User: Which surface of the target does this minibinder cover? The target is a putative two-component system response regulator from Desulfobacteraceae, possibly just one domain of it.

Target: MKNSNNATILIVDDTKTNVDVLVHTLKGQYKLGVALNGKDAVRFATTHHPQLILLDIIMPEMDGFQVCRTLKANPETRGIPIIFITAMDNEIHRRKCIECGGADYITKPFVAAEIKQKIRHHITPA

Starting binder, 76 residues: QNFDFFFLEDDMAEIYEVFREYVEENGLKFKSDKEYFLFFYEIQDSFRKAELFSKKNLRKKLRKFIKRFFKERGLR

This is the structural model for those sequences.
Amino acid sequence: MKNSNNATILIVDDTKTNVDVLVHTLKGQYKLGVALNGKDAVRFATTHHPQLILLDIIMPEMDGFQVCRTLKANPETRGIPIIFITAMDNEIHRRKCIECGGADYITKPFVAAEIKQKIRHHITPA
Amino acid sequence: QNFDFFFLEDDMAEIYEVFREYVEENGLKFKSDKEYFLFFYEIQDSFRKAELFSKKNLRKKLRKFIKRFFKERGLR
Repeated sequence: MKNSNNATILIVDDTKTNVDVLVHTLKGQYKLGVALNGKDAVRFATTHHPQLILLDIIMPEMDGFQVCRTLKANPETRGIPIIFITAMDNEIHRRKCIECGGADYITKPFVAAEIKQKIRHHITPA
Repeated sequence: QNFDFFFLEDDMAEIYEVFREYVEENGLKFKSDKEYFLFFYEIQDSFRKAELFSKKNLRKKLRKFIKRFFKERGLR
């Protein structure tokens, strides 16, 4: 994949070890933003227009499903693909991802190849 | 630019990696993951303002900057 401009990915996760892994996995290939909560994720998306969002489900105050619903309700951000990050792959979480307009999900613990493949599949051009 | 989040553009992901390595190598302990990220944010912002982005010896410059940053604040 060759771009004159690297696409921007927003990582939404407040856990050090998760952010460490995601930054290490994706650096050099994408421009990366990091938001540590849902409010900042929404603000980042509306001001910087990332080409994809990796979104942790479990966060205090504003969880990942609420973030997804907020972004999909706004015409300026609804086109941004959202990949959820989850500790459990179960039917309840899969249904919630679909209902709020998420594009896909990634399970923990992270597998670098899976992360890169799913990003490549869903990401919009810069 | 003064958001409660950080944006890793150009060489900023390298700043994050050097910071993470420094923290691990020196056994730095933080009260929480939130505090860890707040110190990273301060370092990123301070390094950007110091205009030290010459690619030559960037990692060495970053390590010296981070070391001084924590020394000034009573951490190691």

Reply: It covers a target strand, K31 to A35, and the helices on either side, one carrying K16, D20 and V23, the other D40, R43, F44 and H48. The structures and outcomes here all come from computation, with nothing measured in the laboratory. Each step is compared with the baseline, the best design so far.

User: What does F3→I/Y16→F do to the binder?

Reply: It is predicted to be tolerated, with no gain, so the baseline stays. In the binder's opening loop, I3 reaches target L36, where F3 has no steady contact. In its first helix, F16 still lies against target D20 and V23, but loses V19 and the tyrosine's hydrogen bond to D20. The gains and losses may cancel.

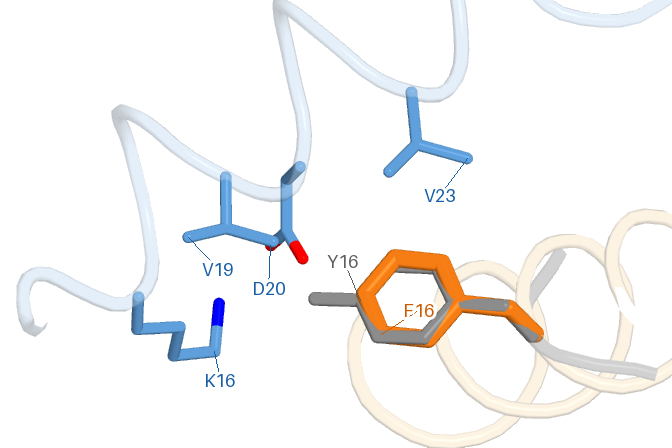
Y16→F is shown with target K16, V19, D20 and V23, the old side chain in gray, the new in orange and the target's residues in blue. Only one of the repeated predictions is pictured each time, with dashes for its possible hydrogen bonds; the text follows the consensus of the predictions, so the two can differ.

User: How about L8→S/Y36→N?

Reply: Predicted binding is much weaker. In the baseline, L8 on the binder's strand rests against target V23 and L32, while Y36 on its second helix touches target K16 and hydrogen-bonds to D20. The variant cannot be placed reliably, perhaps because smaller polar side chains leave these surfaces uncovered.

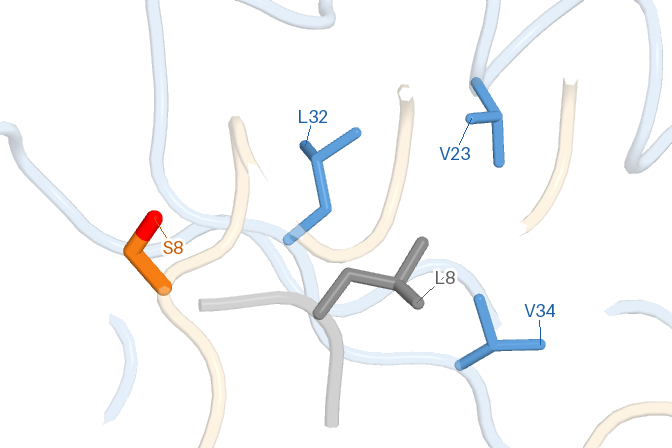
L8→S is overlaid on the baseline's pose, beside target V23, L32 and V34.

User: And Y36→F/F37→Y?

Reply: This is expected to hurt badly. Binder position 36 loses the hydroxyl that bonds to target D20, and position 37 gains one where its ring meets target T15, K16, V19 and L36. Burying a hydroxyl can be costly, but without a dependable model of this complex, neither replacement can be singled out.

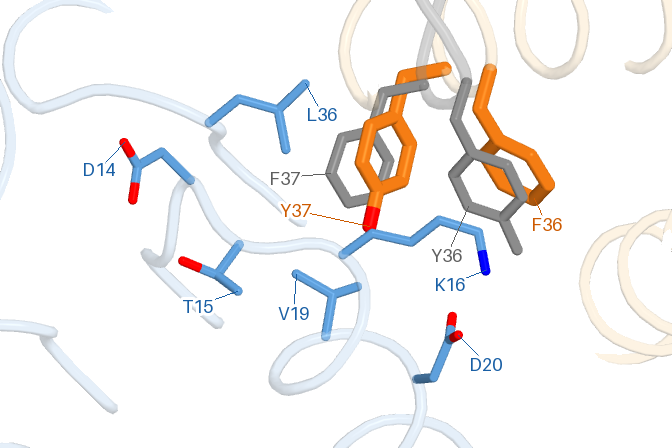
Y36→F/F37→Y appears with target D14, T15, K16, V19, D20 and L36.

User: What happens with F5→R/D33→L?

Reply: The pair is predicted to be very damaging. Binder F5, in the opening loop, sits among target A35, R43, F44 and H48, and D33, in the second helix, hydrogen-bonds to the backbone of target K16. The variant's position is uncertain. Arginine may be repelled by R43, and leucine's side chain cannot form hydrogen bonds.

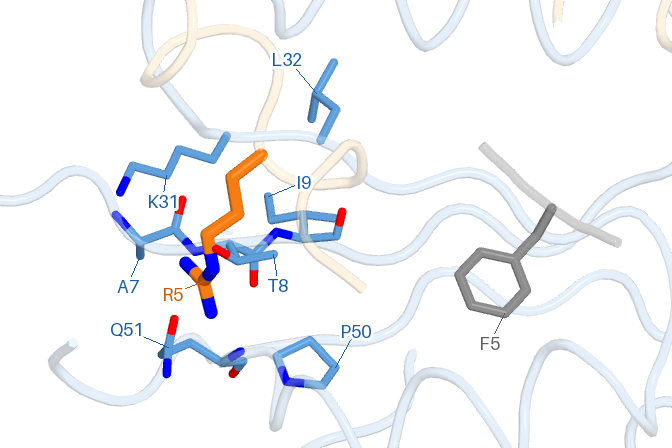
F5→R is superimposed on the baseline's pose, with target residues including T8, K31 and L32.

User: What about D4→V/A13→L?

Reply: Predicted binding is weaker. Valine removes a negative charge near target D40 and touches L36, while L13 in the first helix leans on target K27. However, binder F7 loses target T8, Y16 packs less against D20, and E17 loses its bond to the H24 backbone. The added hydrophobic contacts may come at the expense of the surrounding fit.

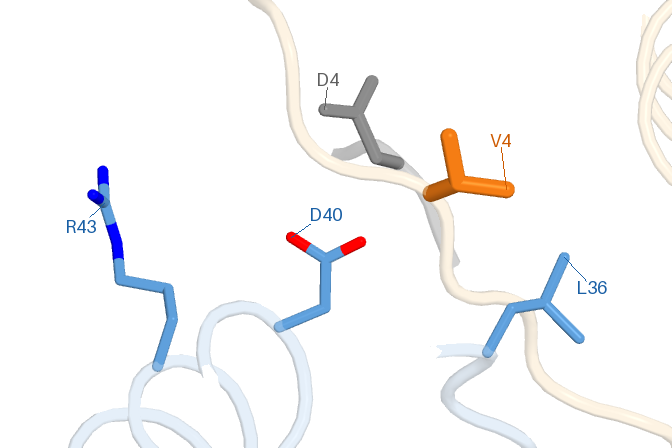
D4→V is drawn beside target L36, D40 and R43.

User: How does D4→S/E9→D fare?

Reply: It is expected to help, and becomes the baseline. Serine removes the like charge near target D40 and hydrogen-bonds to R43. Binder E9 only grazes target L32, and D9 has no steady partner. Binder F7 also trades target T8 for K31. A small, neutral, polar residue at position 4 plausibly suits this charged spot, though the step does not separate the two replacements.

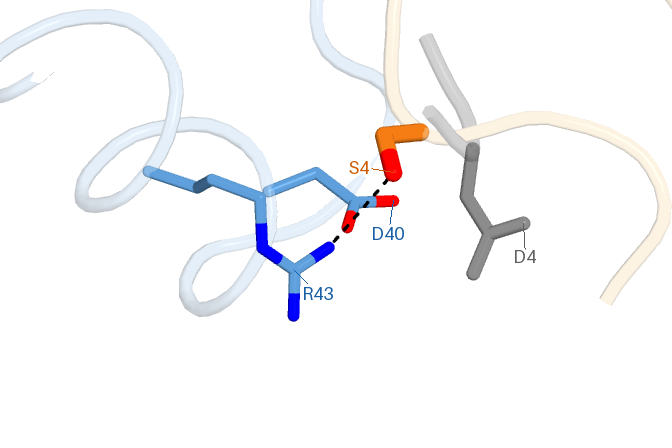
D4→S is shown with target D40 and R43.

User: What does F5→M/F37→M do?

Reply: Predicted binding is far weaker. Binder F5 normally meets the target patch around F44, and F37 the patch around V19 and L36. With methionines, no convincing arrangement emerges. A flexible hydrophobic chain may be a poor substitute for a flat ring at one or both sites.

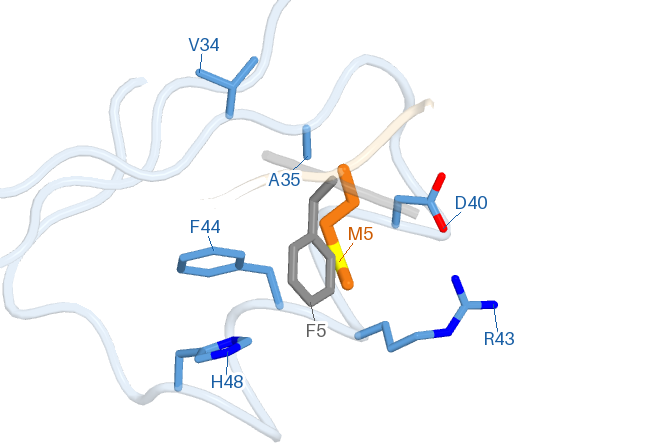
F5→M appears among target V34, A35, D40, R43, F44 and H48.

User: And A13→W/E17→N?

Reply: This is predicted to be severely damaging. Binder W13 lies against target K27, which alanine hardly reaches. But N17 gives up the glutamate's hydrogen bond to target H24 and its contact with K27, possibly because asparagine is too short. Binder Y36 also loses its bond to target D20.

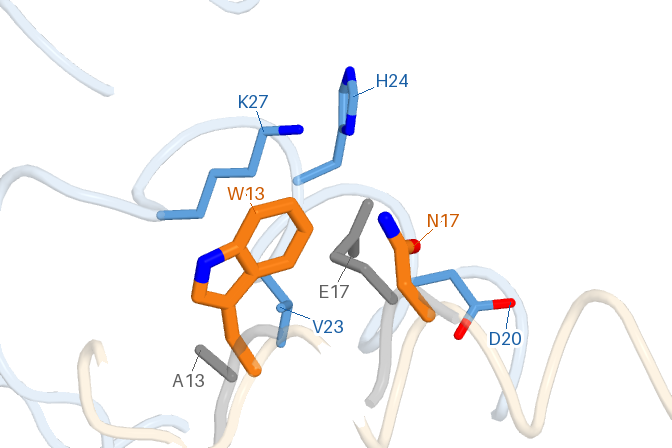
A13→W/E17→N is drawn with target D20, V23, H24 and K27.

User: What comes of Y16→I/E17→Q?

Reply: It is expected to hurt greatly. The original binder residues hold the first helix against the target through hydrogen bonds to D20 and H24. Isoleucine lacks the ring and hydroxyl, and glutamine lacks the charge. Either could matter, but the modelled complex is too uncertain to show which contacts survive.

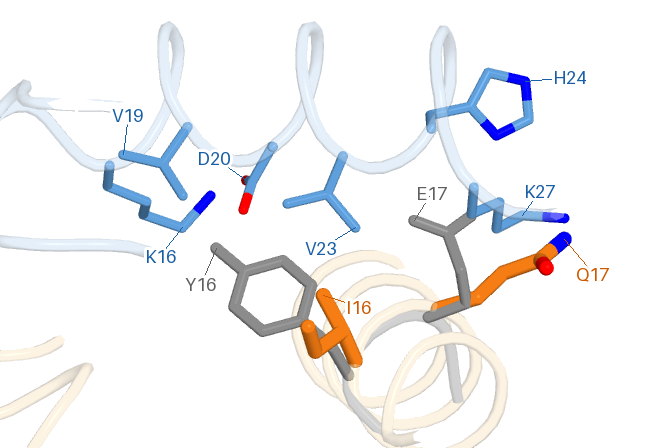
Y16→I/E17→Q is overlaid on the baseline's pose, near target D20, V23, H24 and K27.

User: How about F6→S/D10→P?

Reply: Predicted binding is weaker. Binder F6 lies against target V34 and pairs with its backbone, as neighboring strands do. S6 touches target F44 instead, while binder F5 takes over the V34 pairing and leaves A35 and R43, suggesting that the strand slips. The bond from S4 to target R43 also disappears. P10, in the first helix, has no steady contact.

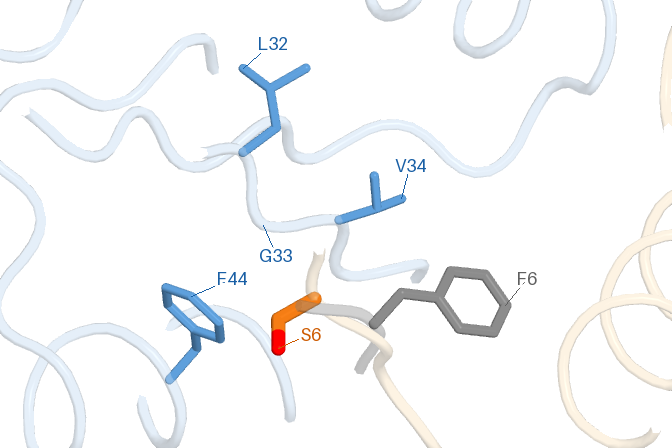
F6→S is shown beside target L32, G33, V34 and F44.

User: What about F5→W/E17→Y?

Reply: The step is predicted to be highly damaging. Binder W5 keeps target A35, F44 and H48 but loses R43, as does its neighbor S4. Y17 touches target V23 and K27 but makes no bond to H24. The bulkier side chains seem to cost useful polar contacts.

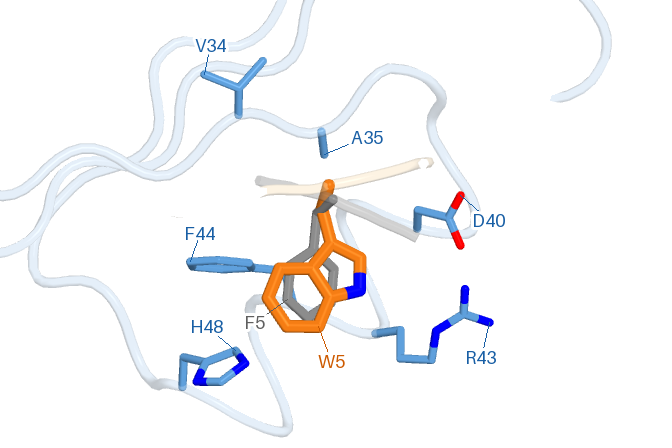
F5→W appears with target A35, R43, F44 and H48.

User: And F5→Y/E42→L?

Reply: Predicted binding is stronger, and both replacements join the baseline. Binder Y5 keeps the ring's contacts with target A35, R43, F44 and H48 and adds a hydrogen bond to H48. Binder L8 also gains target V34. Preserving the packing while adding a polar partner is a likely explanation. Position 42, in the second helix, has no steady target contact before or after, though it could contribute indirectly.

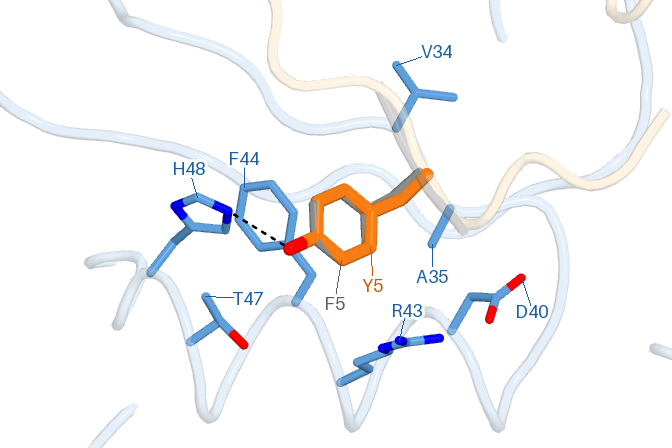
F5→Y is drawn among target A35, R43, F44, T47 and H48.

User: What does Y36→W/F37→T do?

Reply: It is expected to hurt substantially. Binder W36 keeps target K16 but loses the packing and hydrogen bond with D20. T37 merely brushes target L36, whereas phenylalanine also covers T15, K16 and V19. Binder D33 loses its bond to K16 too, so the second helix appears to loosen its hold.

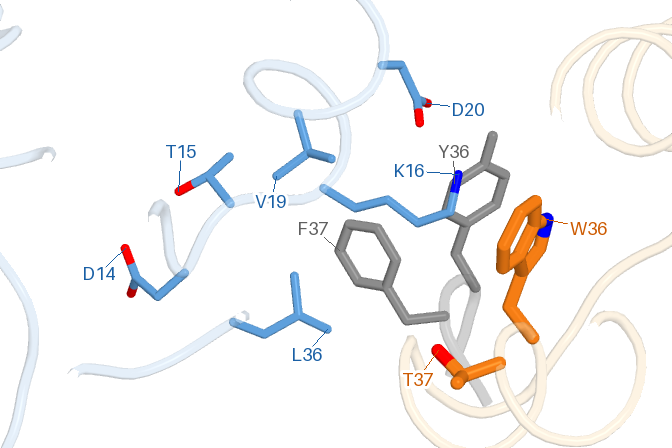
Y36→W/F37→T is shown with target T15, K16, V19, D20 and L36.

User: How does D10→P/F53→Y fare?

Reply: Predicted binding is much weaker. Binder P10 gains a contact with target K31, loop position 53 has no steady contact either way, and L8 loses target V34. These small shifts do not explain so large a drop. Proline might strain the backbone just after the strand, but it is never tested alone.

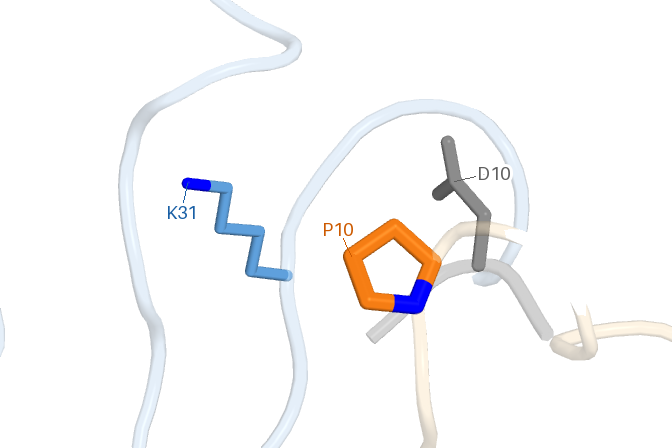
D10→P appears beside target K31.

User: What happens with F6→Y/F7→W?

Reply: This is predicted to be damaging. On the binder's strand, Y6 retains the packing and backbone bond with target V34. W7 keeps target F44, leaves K31 and reaches T8, L32 and H48, while binder S4 gains a backbone bond to target L36. The contacts offer no clear cause, and show that touching more of the target need not improve a prediction.

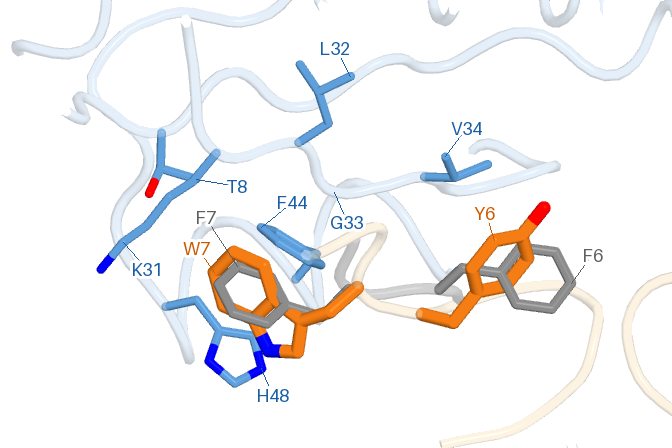
F6→Y/F7→W is drawn with target T8, K31, L32, V34, F44 and H48.

User: And Y5→L/L8→F?

Reply: It is expected to hurt. Binder L5 touches target A35, D40 and F44, but gives up R43 and H48, including the hydrogen bond. F8 keeps the leucine's target partners, V23, L32 and V34, and the backbone bond to L32. The visible loss is mainly at position 5, although extra bulk at 8 may also count.

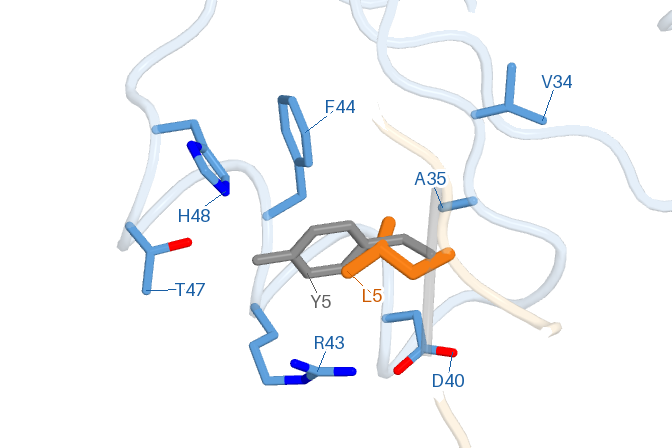
Y5→L is shown among target A35, D40, R43, F44 and H48.

User: What about F6→L/Y16→L?

Reply: Predicted binding is far weaker. Binder L6 preserves the contacts with target V34, but L16 keeps only V23 and loses D20 altogether. Binder E17 also packs less against target H24, and F37 leaves T15. Since phenylalanine at 16 is tolerated in an earlier pair, losing the ring may matter more than losing the hydroxyl.

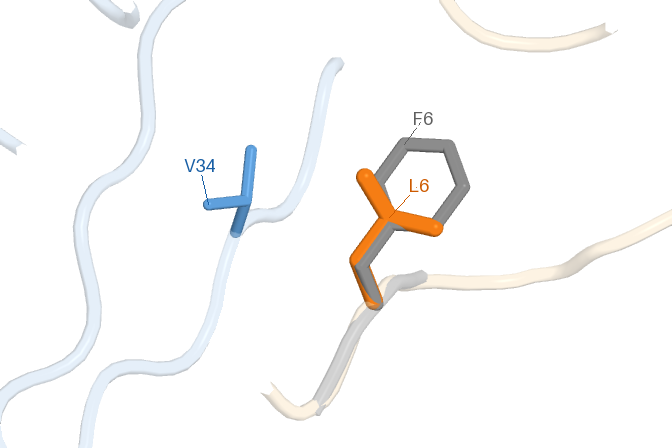
F6→L appears next to target V34.

User: Which design is best overall?

Reply: The one carrying D4→S/F5→Y/E9→D/E42→L, whose predicted binding is much stronger than the starting binder's. Its interface is modelled with confidence, and there S4 hydrogen-bonds to target D40 rather than R43.

Final binder: QNFSYFFLDDDMAEIYEVFREYVEENGLKFKSDKEYFLFFYLIQDSFRKAELFSKKNLRKKLRKFIKRFFKERGLR

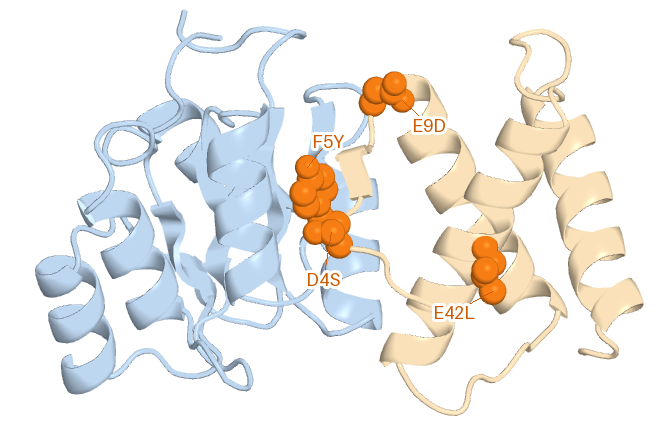
The whole final complex shows the target in pale blue, the binder in pale orange and the side chains that differ from the start as orange spheres.

User: So what does this target want from a binder?

Reply: The predictions favor a short strand whose backbone pairs with target L32 and V34, carrying the hydrophobic F6, F7 and L8. Just before it, they favor a small, neutral, polar residue at binder position 4, near target D40 and R43, and tyrosine at 5, lying against target F44 and bonding to H48.

On the binder's helices, they favor an aromatic ring at 16 over target V23, glutamate at 17 reaching H24, aspartate at 33 beside K16, tyrosine at 36 bonding to D20, and phenylalanine at 37 covering V19 and L36.

Because the replacements come in pairs, each preference is an inference. With that caution, the predictions argue against an acid beside target D40, proline at binder position 10, and exchanging the interface rings for either nonaromatic side chains or bulkier tryptophan.